The site on this anti-sigma factor antagonist poses a mixed chemical problem. Isoleucine, leucine and methionine side chains offer nonpolar surface, glycines leave backbone exposed, and lysine and arginine add positive charge. A binder has to complement all of these at once, and the starting point here is a 66-residue minibinder that presents two helices.

Target sequence: MDHTMFTYEAREQTLVIHLPKELDHHNCRNLKSDTDLLLDENYINRIVFDFTHTSFMDSSGIGVLLSRYKQMAASRGKVAYYGAGAQVRRILEMGGMNRLIQGYDDRESALKG

Starting binder: PPYPPGLTADELEDLFIDDLSALFREYRRAVARGEDPDEAFEDMAEDMADDFDDFMEALEEEFLNQ

Predicted starting complex, target first:
Amino acid sequence: MDHTMFTYEAREQTLVIHLPKELDHHNCRNLKSDTDLLLDENYINRIVFDFTHTSFMDSSGIGVLLSRYKQMAASRGKVAYYGAGAQVRRILEMGGMNRLIQGYDDRESALKG
Amino acid sequence: PPYPPGLTADELEDLFIDDLSALFREYRRAVARGEDPDEAFEDMAEDMADDFDDFMEALEEEFLNQ
């Protein structure tokens, strides 16, 4: 399993974004337009990032998280993530995302929030 | 480094993300030069934390003191 693409689940007011193995400028490019479409088609008050298969991310990944956090904050929605390994967690912590977004060990916990 | 006054939140965010991009580039260069990957990563992480603190301070000055 290569995990080279984003996949999305929109269900029960939650959008789950399954992240690829690496987040970089190339693969983050269409994320905003993809998620904007899903938010228009569904009532969404929670976005959950699934890092289960993600081994690395750069500043593009931080930019994506911050952008979606700002969008959900404007409508009093929530953003969370789950499944981050040690290196990704360190990047998230040092890039300040753990001060804005709650992290969880697994999907069930993130969905219950 | 400190951010100039008078920027919008979007402009501050762009500068913050640009700073992080430069840190990731230096991390990759250090590893390519044969430096210890764990040490290079932690150096980057420390600089990221400093940049985030500067970013939050700038946001607070621009938007919380109004």

All structures and binding effects are computed rather than measured, so they may be mistaken. Each candidate makes substitutions in the template, the best binder so far.

## Candidate 1: F16D

The F16D variant is examined for binding, and the prediction is a large loss relative to the template. Binder F16, on helix 1, only grazes target I62 and G95, yet with aspartate the complex cannot be placed reliably. A charge beside this nonpolar patch may be costly, or the ring may support the binder's own fold. F16 stays.

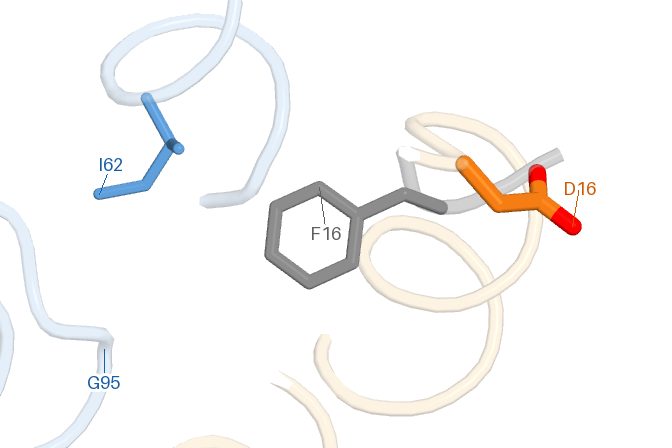
F16D near target I62 and G95, with the old side chain gray, the new one orange and target residues blue. Throughout, dashed lines are the polar contacts of just the one model drawn; the description keeps to bonds found in a majority of the models.

## Candidate 2: F24K

Bearing F24K, the binder is predicted to bind far less strongly. Binder F24, on helix 1, rests against target F56, M57, D58, S59 and I91, while the lysine variant has no dependable binding mode. A flexible, charged chain is probably a poor replacement for a broad ring here. F24 stays.

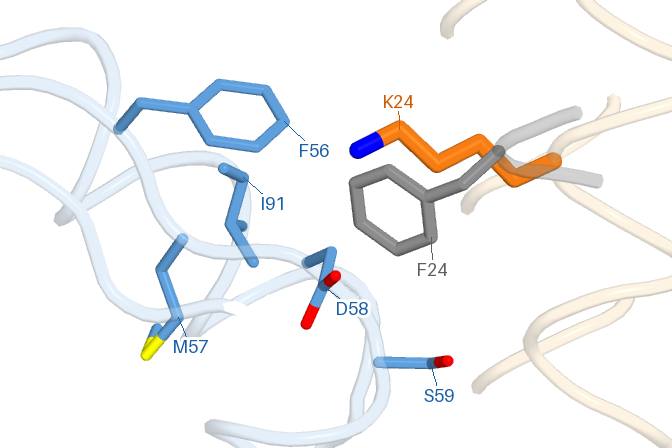
F24K with target F56, M57, D58, S59 and I91.

## Candidate 3: A9E/I17L

Predicted binding under A9E/I17L is improved, and both helix 1 substitutions enter the template. Binder L17 meets target I62 and G63 as isoleucine did, and position 9 has no steady contact before or after. Binder S21 loses its hydrogen bond to target S59. These contacts do not explain the gain, and neither substitution can be credited alone.

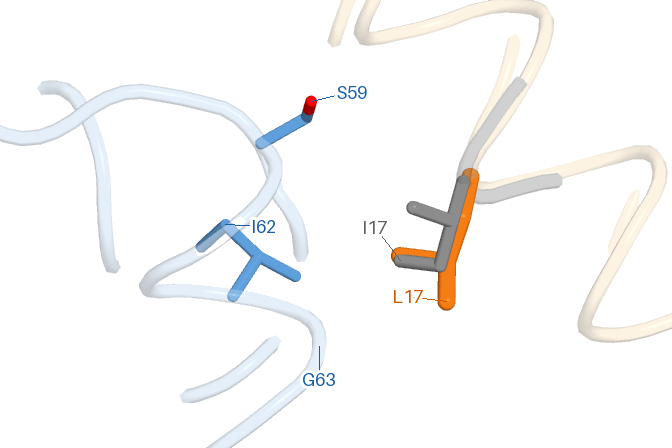
I17L with target S59, I62 and G63.

## Candidate 4: F52W

On this prediction, F52W would make binding much weaker. Binder F52, on helix 2, lies over target G95, G96 and R99, and tryptophan extends that reach to M97 and L100. Despite the added contacts, its bulk may keep the helix from seating well against the glycines. The template is unchanged.

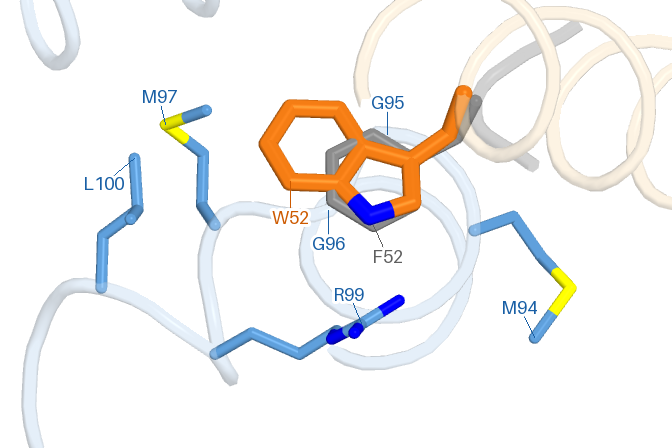
F52W with target M94, G95, G96, M97, R99 and L100.

## Candidate 5: S21H/M48L

After S21H/M48L, the binder is expected to hold the target more loosely than the template does. Binder H21 hydrogen-bonds to target S59, which serine only brushed, while position 48 on helix 2 keeps target M94 but loses I91. Binder F24, A45 and A49 gain contacts, but E13 loses packing with target L66 and K70, and binder L17 with target I62. The trade appears unfavorable, and neither substitution is kept.

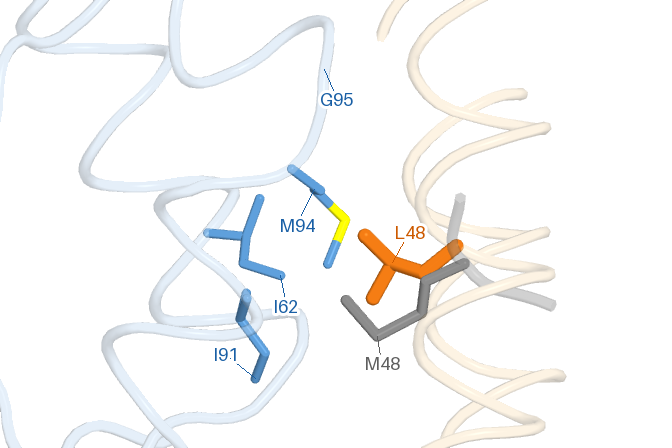
M48L with target I62, I91, M94 and G95.

## Candidate 6: L20T/M56W

Predicted affinity for L20T/M56W: a steep decline from the template. Binder position 20 shifts from target I62 to S59, and W56 reaches target L100 where methionine had no steady partner. Binder E9 gains a salt bridge to target K70, and binder M48 exchanges target I91 for G95. Losing leucine's nonpolar contact may matter, but the two effects cannot be separated. Both are dropped.

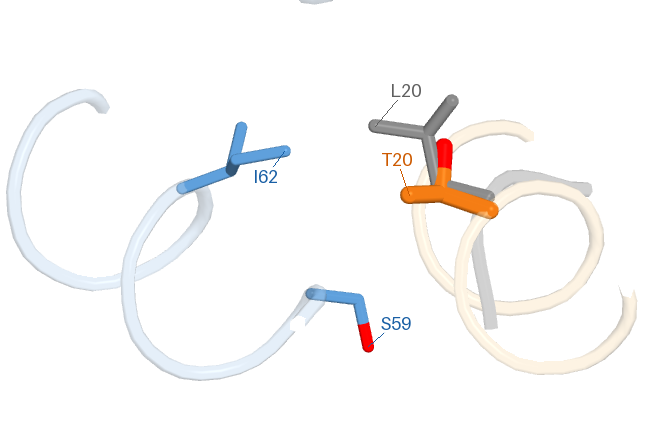
L20T with target S59 and I62.

## Candidate 7: S21H

Examined alone, S21H gives a large loss in computed binding relative to the template. Serine and histidine both merely skim target S59, and the hydrogen bond seen in candidate 5 is absent. The contacts offer no clear cause for so large a loss. S21 stays.

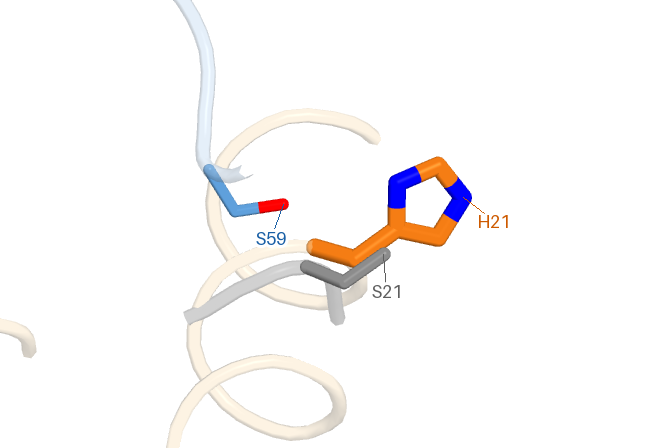
S21H beside target S59.

## Candidate 8: F52S

Bearing F52S, the binder is predicted to bind far more strongly, and this becomes the template. The ring that covered target G95, G96 and R99 gives way to a serine that touches G95 and hydrogen-bonds to the backbone of target M94. Binder F55 gains contact with target L66, and binder M56 with target G96 and L100. A small side chain plausibly lets helix 2 settle against exposed backbone, which also fits the loss with tryptophan.

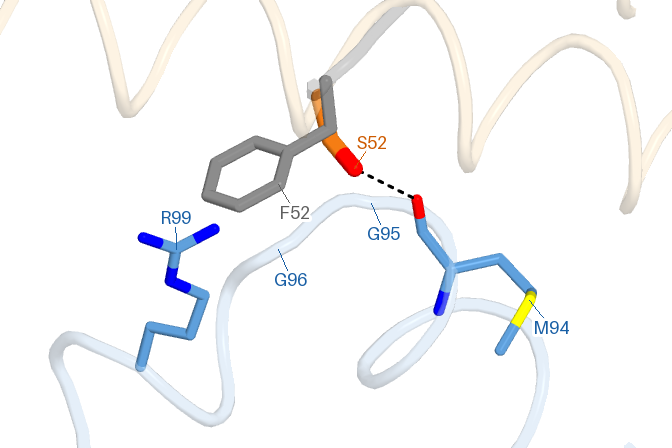
F52S with target M94, G95, G96 and R99.

## Candidate 9: M48L

Modelled binding under M48L is impaired. In this template binder M48 contacts target M94, and leucine adds I91 and G95. However, binder F24 loses target M57, and binder A45 loses target M94. The branched side chain may disturb neighboring packing that flexible methionine accommodates. M48 stays.

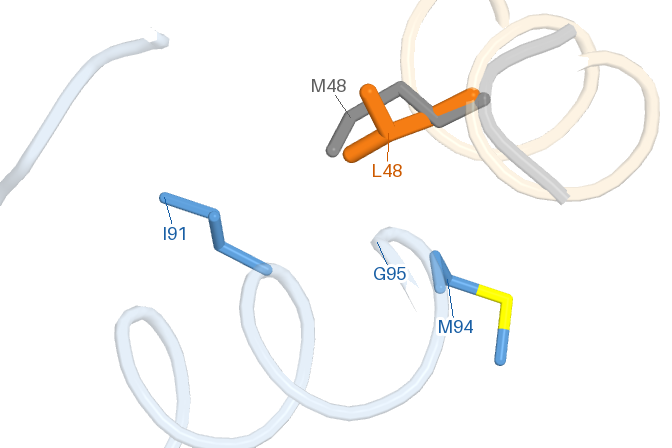
M48L with target I91, M94 and G95.

## Candidate 10: M48L/S52W

On this prediction, M48L/S52W would make binding much weaker. Binder W52 spreads over target I62, G95, G96 and M97, hydrogen-bonding to the backbone of G96 instead of M94. Binder L48 leaves target M94 and only grazes I62 and I91. Binder A49 loses its backbone hydrogen bond to target M94, and binder Y27 loses target F56. Bulk at position 52 is again a likely burden, though leucine may contribute. Neither is kept.

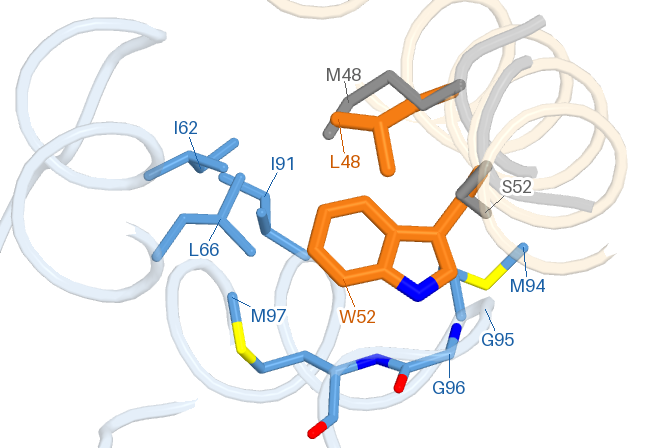
S52W and M48L with target I62, L66, I91 and M94 through M97.

## Candidate 11: E13D

After E13D, the binder is expected to hold the target about as tightly as the template does. The shorter acid keeps the salt bridge to target K70 and adds contact with target L66, while binder E9 replaces D10 as another partner of that lysine. The helix 1 acids seem able to share this role. The template keeps E13.

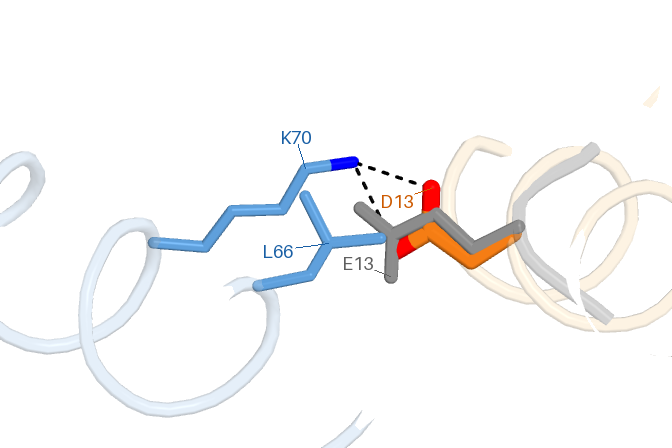
E13D with target L66 and K70.

## Candidate 12: F16Y

Predicted affinity for F16Y: no real departure from the template. Where phenylalanine lightly touched target I62 and G95, tyrosine hydrogen-bonds to the G95 backbone. That bond may only repay the cost of removing water from the hydroxyl. Set beside F16D, this suggests the ring is the useful feature. F16 stays.

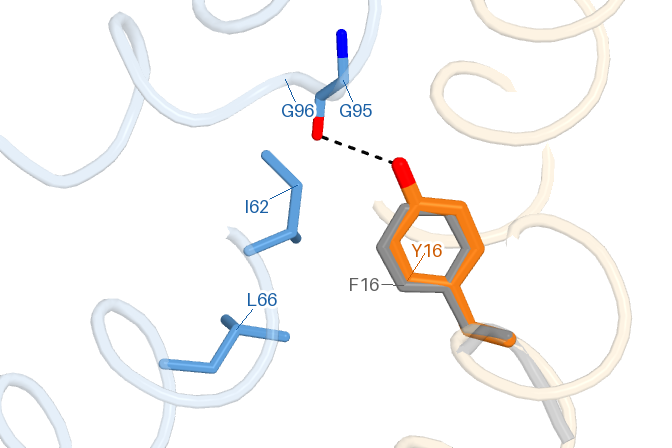
F16Y with target I62, L66, G95 and G96.

## Candidate 13: F24Y/E60D

The F24Y/E60D variant is examined for binding, and the computed result is a large loss. Binder Y24 hydrogen-bonds to the backbone of target M57 and keeps D58 and S59, but gives up F56 and I91. Binder Y27 also loses target F56, although binder S21 regains its bond to target S59. On helix 2, D60 lacks the salt bridge that E60 makes with target R99. Lost packing, the lost charge pair or both could be responsible. Neither substitution is kept.

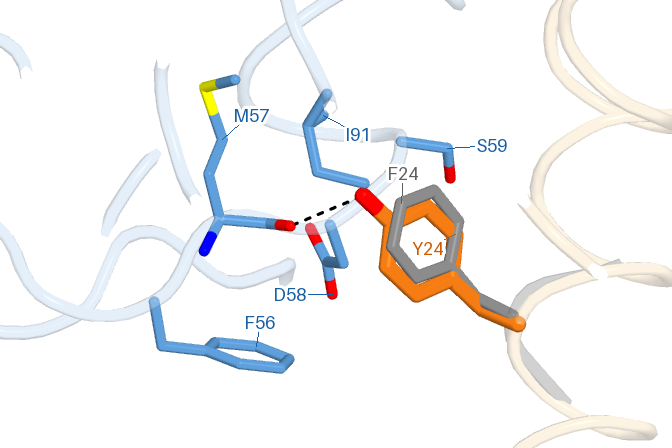
F24Y with target F56, M57, D58, S59 and I91.

## Candidate 14: E13D/S21H

Bearing E13D/S21H, the binder has about the same predicted binding strength. Binder D13 keeps the salt bridge to target K70 and adds L66, and binder E9 also pairs with the lysine. Position 21 moves from a glancing contact with target S59 to lie against target H25. Histidine's cost thus seems to depend on its surroundings, which differ from those in candidate 7. The template is unchanged.

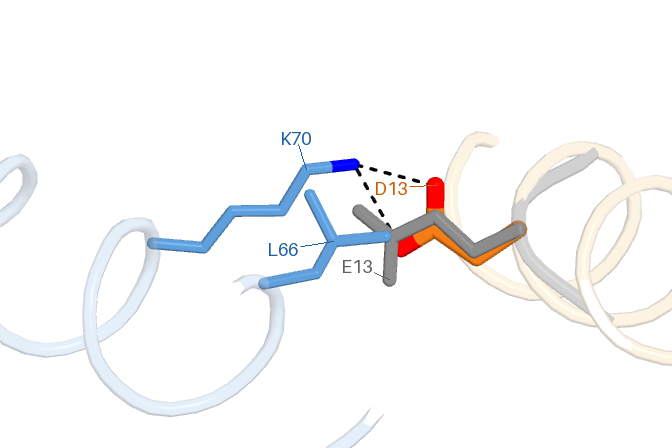
E13D beside target L66 and K70.

## Candidate 15: L20F

Predicted binding under L20F is severely impaired. Binder L20 sits against target I62, and with phenylalanine no reliable arrangement of the complex emerges. The ring may be too large for this space, so nonpolar character alone seems insufficient. L20 stays.

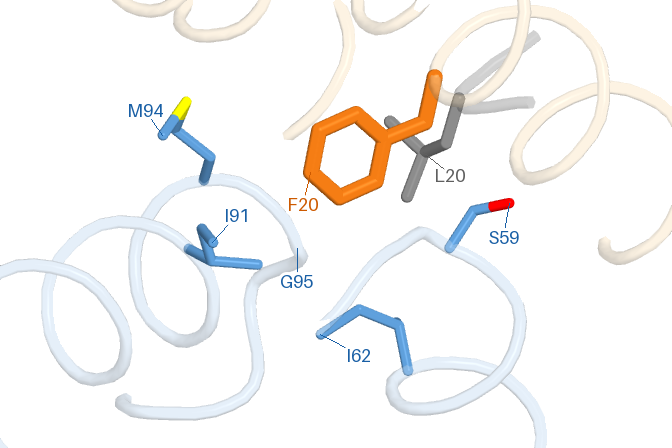
L20F with target S59, I62, I91, M94 and G95.

## Candidate 16: M48L/M56Q

On this prediction, M48L/M56Q would make binding far weaker. Binder M56 spans target G96, R99 and L100, whereas polar glutamine retains only R99. Binder L48 still meets target M94, but binder A45 no longer does. Reduced nonpolar cover at position 56 plausibly adds to the loss seen with M48L alone. Both methionines stay.

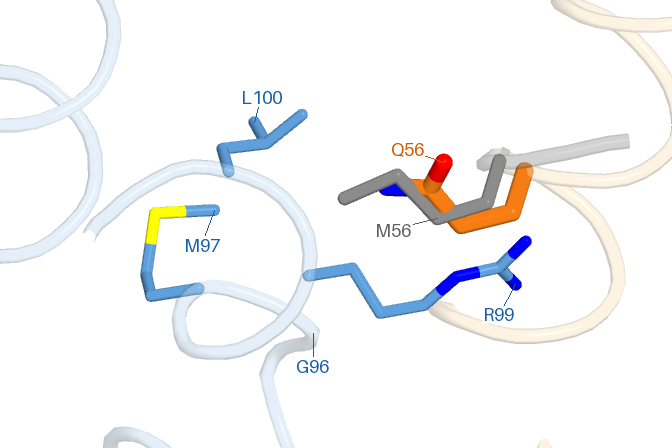
M56Q with target G96, M97, R99 and L100.

## Candidate 17: F41D/D53Y

After F41D/D53Y, the binder is expected to hold the target far more loosely. In the template's helix 2, F41 lies against target Q87, R90 and I91, and binder D53 forms a salt bridge with target R99. The variant removes both the ring and that acid and cannot be positioned with confidence, so the share of each is unknown. Neither substitution is kept.

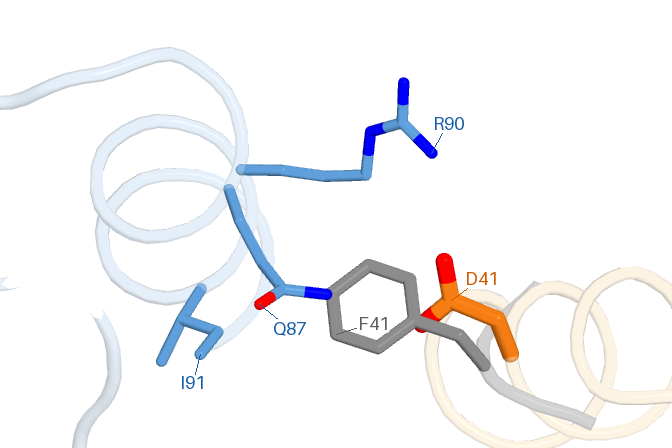
F41D, laid onto the earlier design's pose, with target Q87, R90 and I91.

## The resulting binder

The best design is candidate 8, carrying A9E/I17L/F52S. It is predicted to bind far better than the start, and its interface is modelled with confidence.

Final binder: PPYPPGLTEDELEDLFLDDLSALFREYRRAVARGEDPDEAFEDMAEDMADDSDDFMEALEEEFLNQ

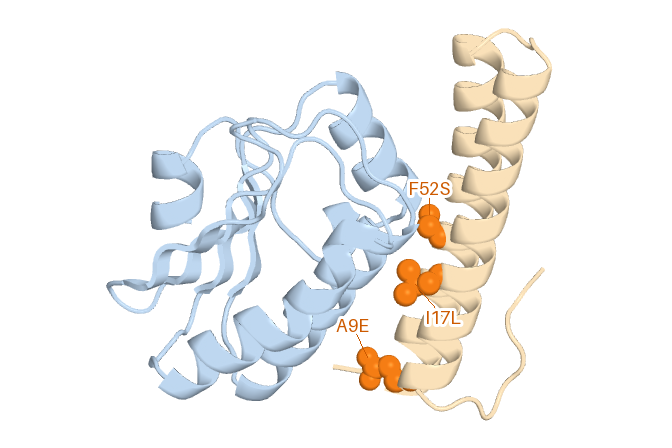
The final complex, with the target pale blue, the binder pale orange and side chains that differ from the start as orange spheres.

## What the target asks of a binder

On helix 1, the predictions favor phenylalanine at position 24 against the target's F56 to S59 stretch and I91, leucines at 17 and 20 against target I62, and an aromatic ring at 16. Acids at binder positions 9, 10 and 13 surround target K70, with glutamate or aspartate serving at 13.

On helix 2, they favor a small hydrogen-bonding side chain at 52, which joins the backbone of binder A49 in engaging the backbone of target M94. Methionine suits binder position 48 against target M94, and position 56 against target G96, R99 and L100. Binder F41 covers target Q87, R90 and I91, while binder E42 pairs with target R90, and binder D53 and E60 with target R99, though none of these four is tested alone.

The predictions disfavor aspartate at binder position 16, lysine at 24, phenylalanine at 20, leucine at 48 and large rings at 52, and histidine at 21 is neutral at best. Extra contacts do not by themselves improve predicted binding, and beside target G95 and G96 the smallest side chain tried at position 52 fares best.